Mutating a nanobody against bacterial glutaredoxin

The target is a bacterial glutaredoxin: MKKVTIYSRTGCHLCEIAIDKVKSVKNEFNFDLQIKLIDNSLDLEKEYGEQVPVIMIDDKVHDYWRVDLERFIEAIKS

The starting nanobody, which serves as the first reference, is: EVQLLESGGGEVQPGGSLRLSCAASGFTISTVSMSWYRQAPGKQREWVSEITENGYTFYAESVKGRFTISRDNAKNTLYLQMSSLRAEDTAVYYCAKPDYDKDGSPSLHWGQGTLVTVKP

Here is the predicted structure of the unmutated complex.
């Protein structure tokens, strides 16, 4: 079962869109979803702050800023 | 030169239906993913639906089973068929295509929007 992590920020409009898209396919495709806010971490802010949302699949960057659901599903199924 | 022109909005009673259209020019809609977004008064713009280049369709949970995205490649037009409309569906609806800013960052090209009002 793949692990999906979305790094997000409070008030981030692009992050909310990406989260909505990933959630829209969760019932059809089996994966674990975790959303992590970077707001309270200087290390995460430094690494990802210009790139949120950052979509990770099994701890590897899959995409950032927006989600292409066809590419996402393909990566989940592989 | 890229233009997206939404139409079909209006007032409707709860439970009613509307079909929104988005006439595209300056590109071929079947070559990219096309999306609908909406913005209710006082809220941020939220994603509603997407149809991919290959024809796969996706919907936000709040509209699943009630909205249908489609396209007519011959008319270069994107559609959103809305049914079982509720007061919370009241918003300006926008179509969007993928784009890129000058620095290569992903962005969206937006239409002007069409207003849908569902009377309480």
């Amino acid at each position: 079962m793949k692990k999906v992590t979305i790094y997000s920020r409070t008030g981030c409009h692009l992050c909310e869109i990406a989260i909505d898209k990933v959630k829209s396919v969760k019932n059809e495709f089996n994966f674990d979803l975790q959303i992590k806010l970077i707001d309270n971490s200087l290390d995460l802010e430094k690494e990802y702050g210009e790139q949120v949302p950052v979509i990770m699949i099994d701890d590897k960057v899959h995409d950032y800023w927006r989600v292409d659901l066809e590419r996402f599903i393909e990566a989940i199924k592989s | 030169e890229v233009q997206l022109l939404e139409s079909g909005g209006g007032e409707v009673q709860p439970g009613g239906s509307l079909r929104l259209s988005c006439a595209a020019s300056g590109f071929t809609i079947s070559t990219v993913s096309m999306s609908w977004y909406r913005q209710a008064p006082g809220k941020q713009r939220e994603w509603v639906s997407e149809i991919t280049e290959n024809g796969y369709t996706f919907y936000a949970e709040s509209v699943k089973g009630r909205f249908t995205i489609s396209r007519d490649n011959a008319k270069n037009t994107l559609y959103l068929q809305m049914s079982s409309l509720r007061a919370e569906d009241t918003a300006v609806y926008y179509c969007a295509k993928p784009d890129y800013d000058k620095d290569g960052s992903p962005s969206l090209h937006w239409g002007q929007g069409t207003l849908v009002t569902v009377k309480p």

Every structure and outcome here comes from computational prediction, not from a laboratory measurement.

The first candidate carries T52->Y in CDR2, and the modelled interaction gets weaker. In the reference, T52 hydrogen bonds to target E70 and rests against it. With tyrosine, the nanobody cannot be placed reliably on the target. Both side chains have a hydroxyl, so the bulk of the ring is a likely obstacle.

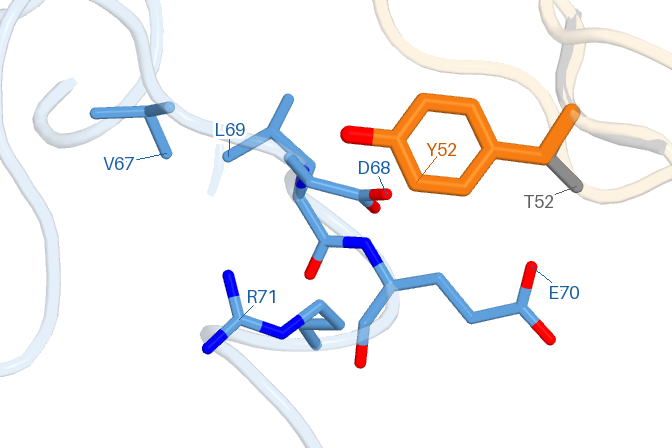
T52->Y overlaid on the earlier pose near target V67 to R71, with the old side chain gray, the new one orange and target residues blue. Here and below, any dashes link polar atoms that lie close in one sampled model; the discussion ignores those that don't recur across predictions.

P106->A, in CDR3, also weakens the modelled interaction. The proline lies against target W65 and R66, whereas the alanine candidate has no dependable pose. Alanine offers less surface and frees the backbone, which may cost the loop a useful shape.

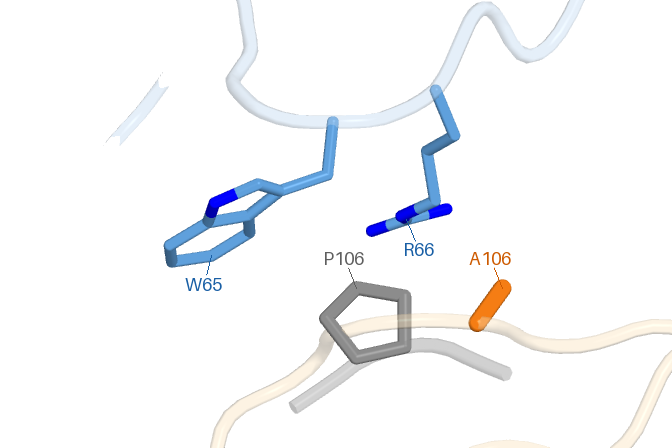
P106->A beside target W65 and R66.

With F58->V in CDR2, predicted binding is weaker. F58 covers a hydrophobic patch formed by V25, L69 and I73 on the target's helices. The valine candidate's placement is uncertain, but its short, branched side chain probably cannot span that patch.

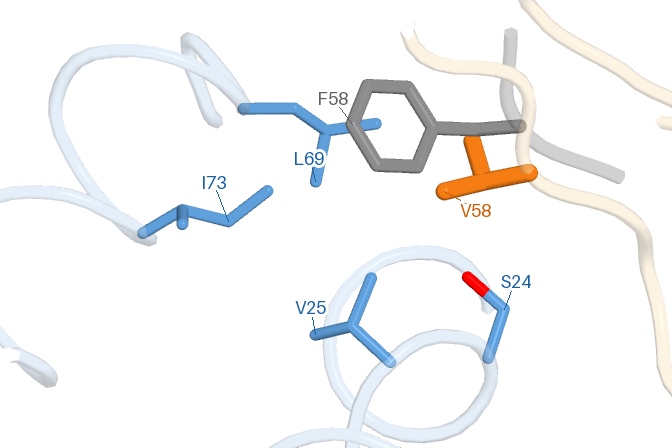
F58->V with target S24, V25, L69 and I73.

F58->M, at the same position, makes the modelled interaction much weaker. No convincing complex emerges to show whether methionine reaches target V25, L69 and I73. It is longer than valine and still nonpolar, so the patch seems to need more than hydrophobicity, perhaps a broad, rigid ring.

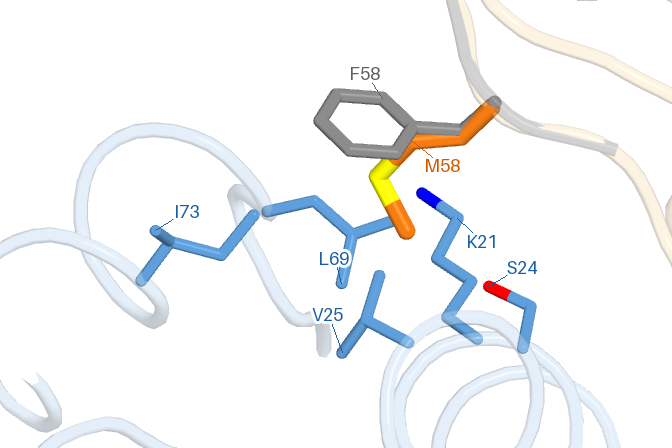
F58->M overlaid on the earlier pose, with target K21, S24, V25, L69 and I73.

E53->R reverses a charge in CDR2, and the modelled interaction gets stronger. E53 has no consistent partner, while arginine forms a salt bridge with target D68 and lies against target E70, with a backbone hydrogen bond to it. Replacing a negative charge with a positive one beside these acidic residues plausibly explains the gain. The pose also shifts: binder T52 reaches target L69, and framework W47 trades target D20 and K21 for I17. This candidate becomes the reference.

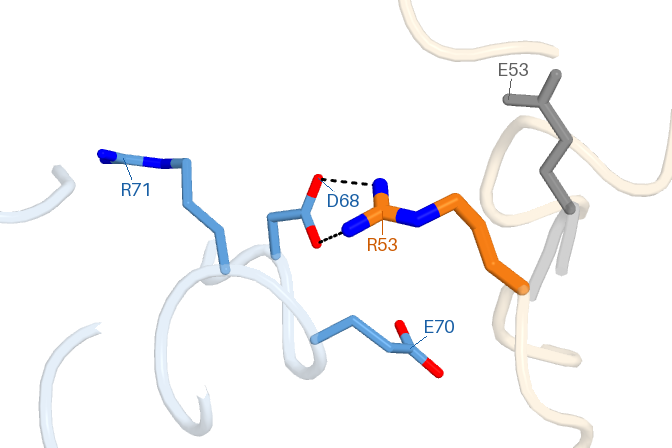
E53->R near target D68, E70 and R71.

Adding S107->L in CDR3 weakens the predicted interaction. Serine and leucine both make a backbone hydrogen bond with target R66, so the contacts do not explain the loss.

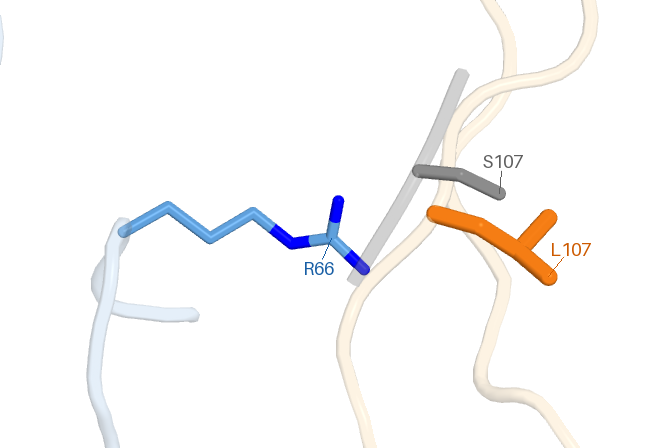
S107->L next to target R66.

F58->N leaves the modelled interaction much weaker. In the current reference, the ring sits against target K21, S24 and L69; with asparagine, the binding arrangement is unresolved. A small polar amide is presumably a poor cover for target L69, and the result agrees with valine and methionine in suggesting that the ring matters.

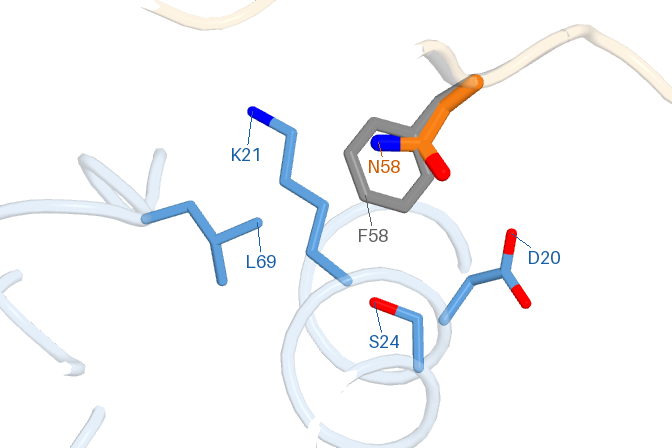
F58->N overlaid on the earlier pose, with target D20, K21, S24 and L69.

The next candidate has E50->W in CDR2, and its predicted binding is weaker. E50 forms a salt bridge with target K21. Tryptophan instead meets target T10, G11, E16 and L37 in a different pose. Losing the charge pair while adding bulk may dislodge the nanobody, and new contacts do not necessarily mean a better interface.

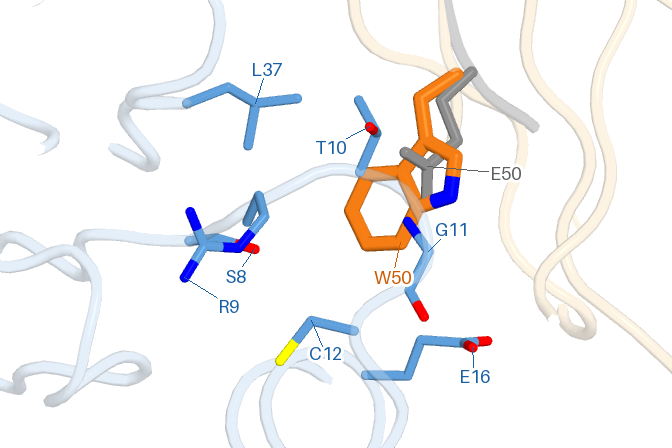
E50->W with the old binder overlaid on the new pose, near target T10, G11, E16 and L37.

D99->E lengthens an acidic side chain in CDR3, and the modelled interaction weakens. The backbone hydrogen bond with target R66 persists, and binder S105 even gains a hydrogen bond to target Y64. These contacts offer no clear reason for the decline.

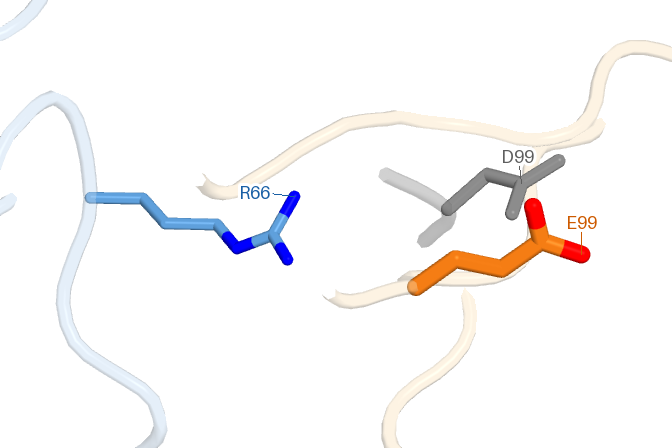
D99->E beside target R66.

With T52->H, the modelled interaction becomes much weaker. Threonine in this reference touches target L69 and hydrogen bonds to target E70, while the histidine candidate finds no reliable placement. Together with the tyrosine result, this suggests that a rigid ring fits poorly at the start of this target helix.

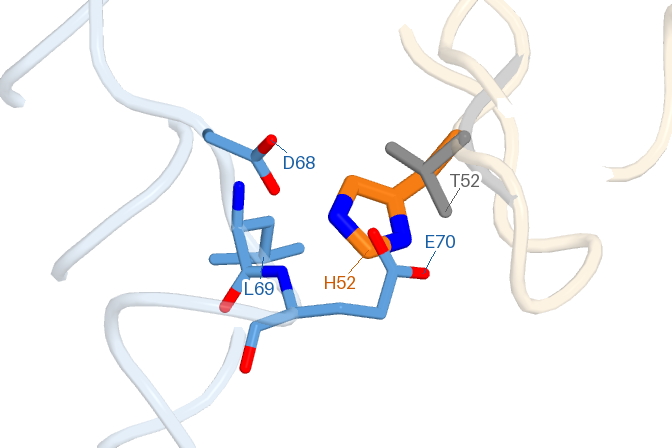
T52->H overlaid on the earlier pose, with target D68, L69 and E70.

G104->S in CDR3 gives weaker predicted binding. Glycine only grazes target Y64, and serine only grazes target W65. The larger changes lie elsewhere: the pose shifts, binder T52 loses target L69 and E70, and binder R53 loses its salt bridge to target D68. New framework contacts with target H13 and D20 apparently do not compensate. Glycine may permit a loop shape that serine disfavors.

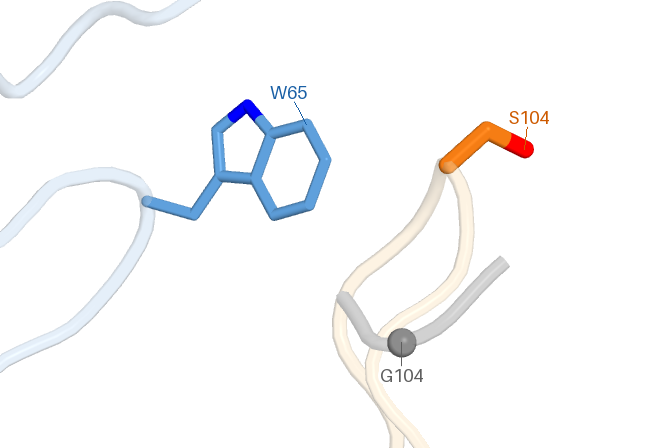
G104->S near target W65, with the old binder overlaid on the new pose.

D99->Y leaves the modelled interaction essentially unchanged. The backbone hydrogen bond with target R66 survives again, as a main-chain contact can. Binder Y100 and S105 gain hydrogen bonds to target D63 and Y64, respectively, while binder R53 loses its backbone bond with target E70. These changes may offset one another, and the mutation is not kept.

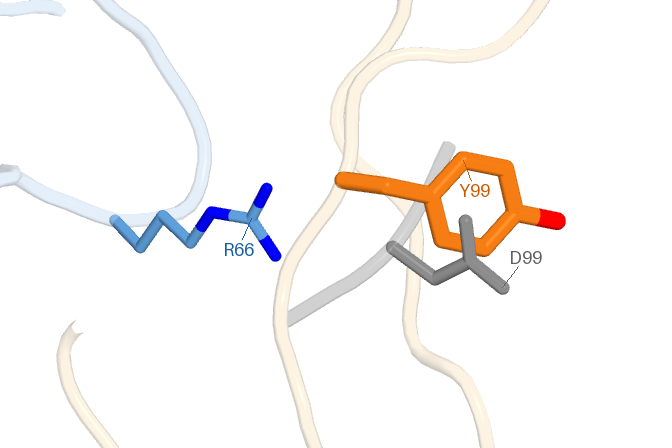
D99->Y beside target R66.

After Y56->I in CDR2, the modelled interaction is much weaker. Y56 lies on target V25, L69 and I73 and hydrogen bonds to target E28. Isoleucine makes no lasting contact, and in the shifted pose binder F58 also parts from target S24. Tyrosine's reach and polar tip seem well suited to a hydrophobic patch with an acidic edge.

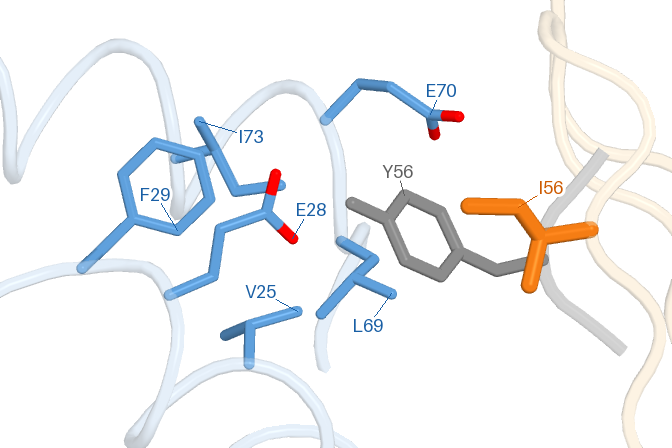
Y56->I with target V25, E28, F29, L69, E70 and I73.

T52->L makes the modelled interaction stronger. Leucine gives up threonine's hydrogen bond to target E70 and nestles against both L69 and E70. A flexible aliphatic side chain may fit where the tyrosine and histidine rings do not. As the pose adjusts, CDR1 residue S33 gains a hydrogen bond to target D68, and framework Q44 and R45 engage target H13, although binder R53 loses its salt bridge to target D68. The reference now carries E53->R/T52->L.

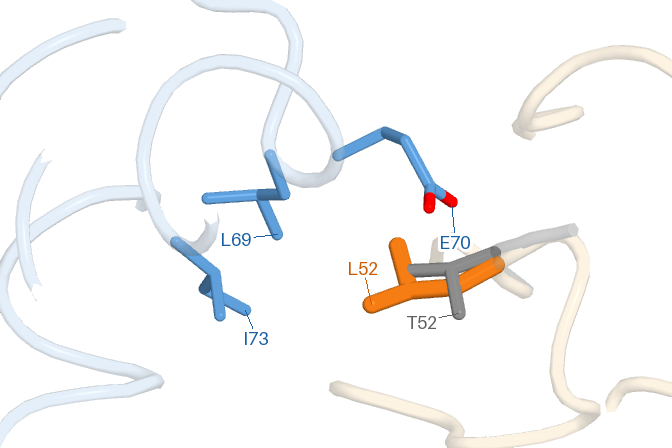
T52->L with the old binder overlaid on the new pose, near target L69, E70 and I73.

Against this reference, E50->Y sharply weakens predicted binding. Although E50 sits near the like charge of target D68, it forms a salt bridge with target K21, touches target L69 and hydrogen bonds to that leucine's backbone. The tyrosine candidate has no trustworthy pose. As with tryptophan, a large neutral ring seems unable to replace the carboxylate.

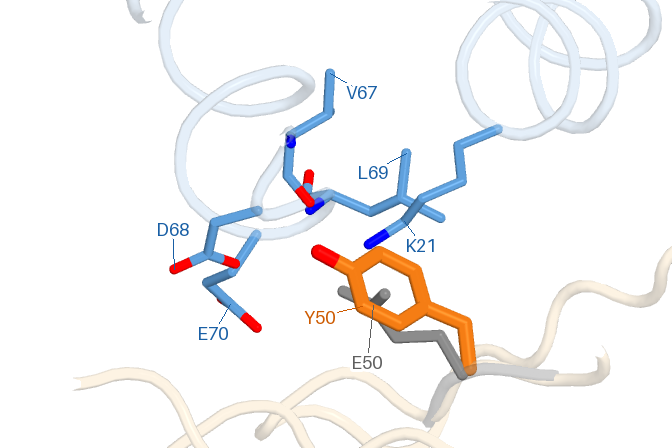
E50->Y overlaid on the earlier pose, with target K21 and V67 to E70.

The modelled interaction gets weaker with P106->L. Proline here rests on target Y64 and R66, whereas leucine contacts target R66 and D68. Binder Y100 gains a hydrogen bond to target D68 as binder S33 loses its own, and framework W47 leaves target L69. Since alanine and leucine both fall short, proline's constraint on the loop may matter more than size.

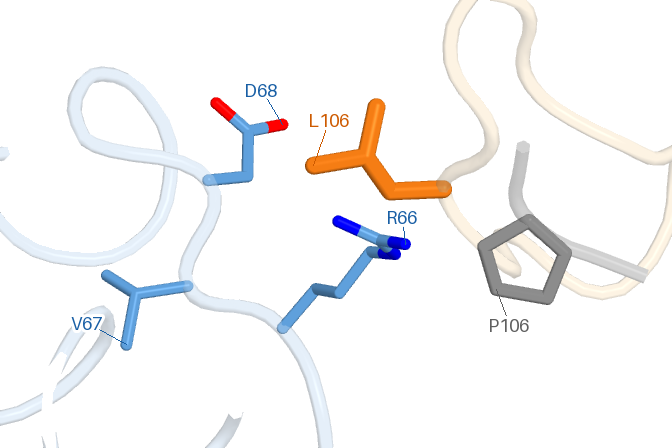
P106->L with the old binder overlaid on the new pose, near target R66, V67 and D68.

Y100->R in CDR3 produces a much weaker modelled interaction. Tyrosine only brushes target R66 and R71, and arginine finds no stable partner. Elsewhere, binder S33 loses its hydrogen bond to target D68, and binder E50 loses its bond to the backbone of target L69. Repulsion from the two target arginines is a plausible cause, so the value of a positive charge appears to depend on its immediate neighbors.

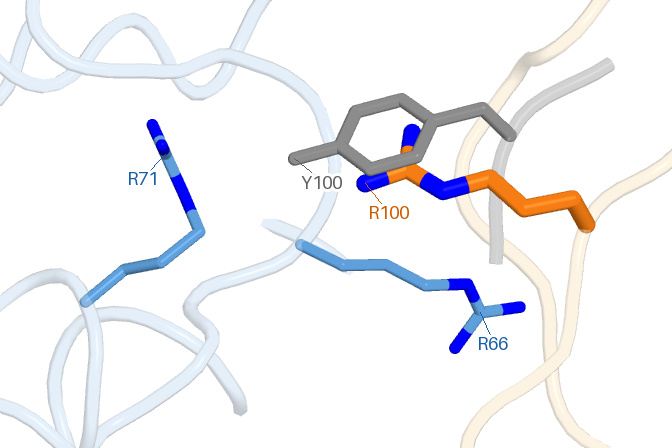
Y100->R with target R66 and R71.

With N54->K in CDR2, predicted binding stays about the same. Neither residue holds a steady contact with the target, which may explain the tolerance. Binder Y100 gains a hydrogen bond to target R71 without evident benefit, and the reference keeps N54.

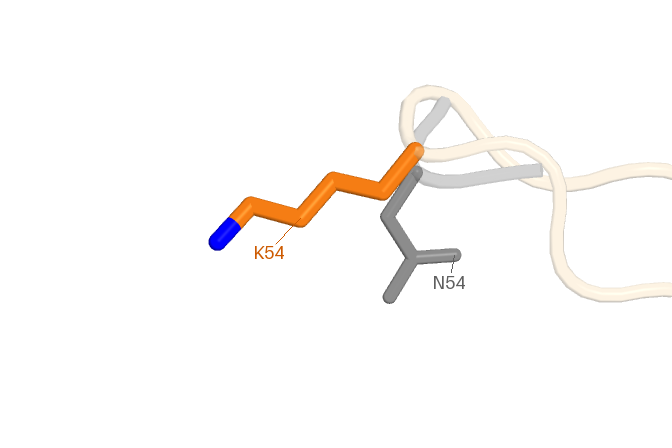
N54->K, with no target residue close enough to draw.

L108->F in CDR3 makes no appreciable difference to the modelled interaction. Both side chains lean on target R66, suggesting that either nonpolar group serves. Framework Y37 picks up a hydrogen bond to target K21, but the mutation is not carried forward.

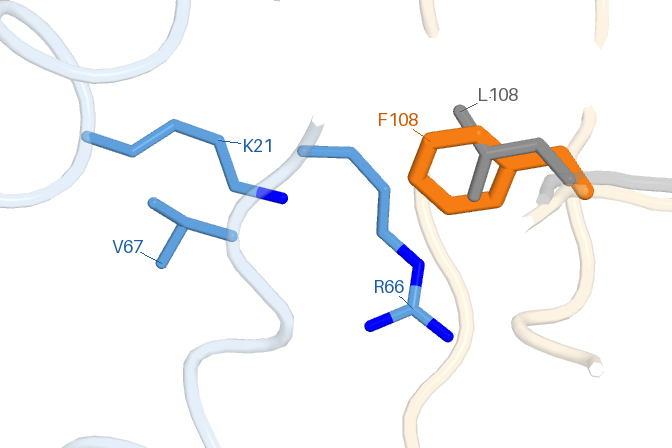
L108->F with target K21, R66 and V67.

The best design overall carries T52->L/E53->R. Its modelled interaction is much stronger than that of the starting nanobody, and its interface is predicted with moderate confidence.

Its sequence is: EVQLLESGGGEVQPGGSLRLSCAASGFTISTVSMSWYRQAPGKQREWVSEILRNGYTFYAESVKGRFTISRDNAKNTLYLQMSSLRAEDTAVYYCAKPDYDKDGSPSLHWGQGTLVTVKP

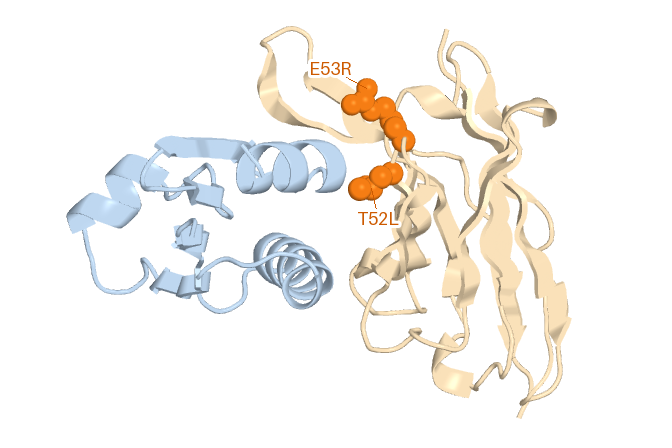
The whole final complex, with the target pale blue, the binder pale orange and the side chains changed by T52->L/E53->R as orange spheres.

For this target, the predictions favor a binder whose CDR2 covers the hydrophobic helical surface and complements the charges around it. That means phenylalanine at binder position 58 against target V25, F29, L69 and I73, leucine at 52 against target L69 and E70, and glutamate at 50 paired with target K21. Arginine at 53 suits the nearby acidic residues, and in the final model its salt bridge is with target E70. Binder Y56 is also worth keeping, although its contacts come from earlier poses and are not among those of the final interface.

On either side, framework Y37, Q44, R45 and W47 meet the target helix that includes H13, I17, K21 and S24, while CDR3 holds target R66 through backbone hydrogen bonds at 99 and 107. In that loop, the predictions favor retaining G104, P106 and S107. They tolerate tyrosine at 99 and phenylalanine at 108, as well as lysine at 54 in CDR2. They argue against aromatic rings at binder positions 50 and 52, removing the rings at 56 and 58, glutamate at 99, and arginine at 100 beside the target's own arginines.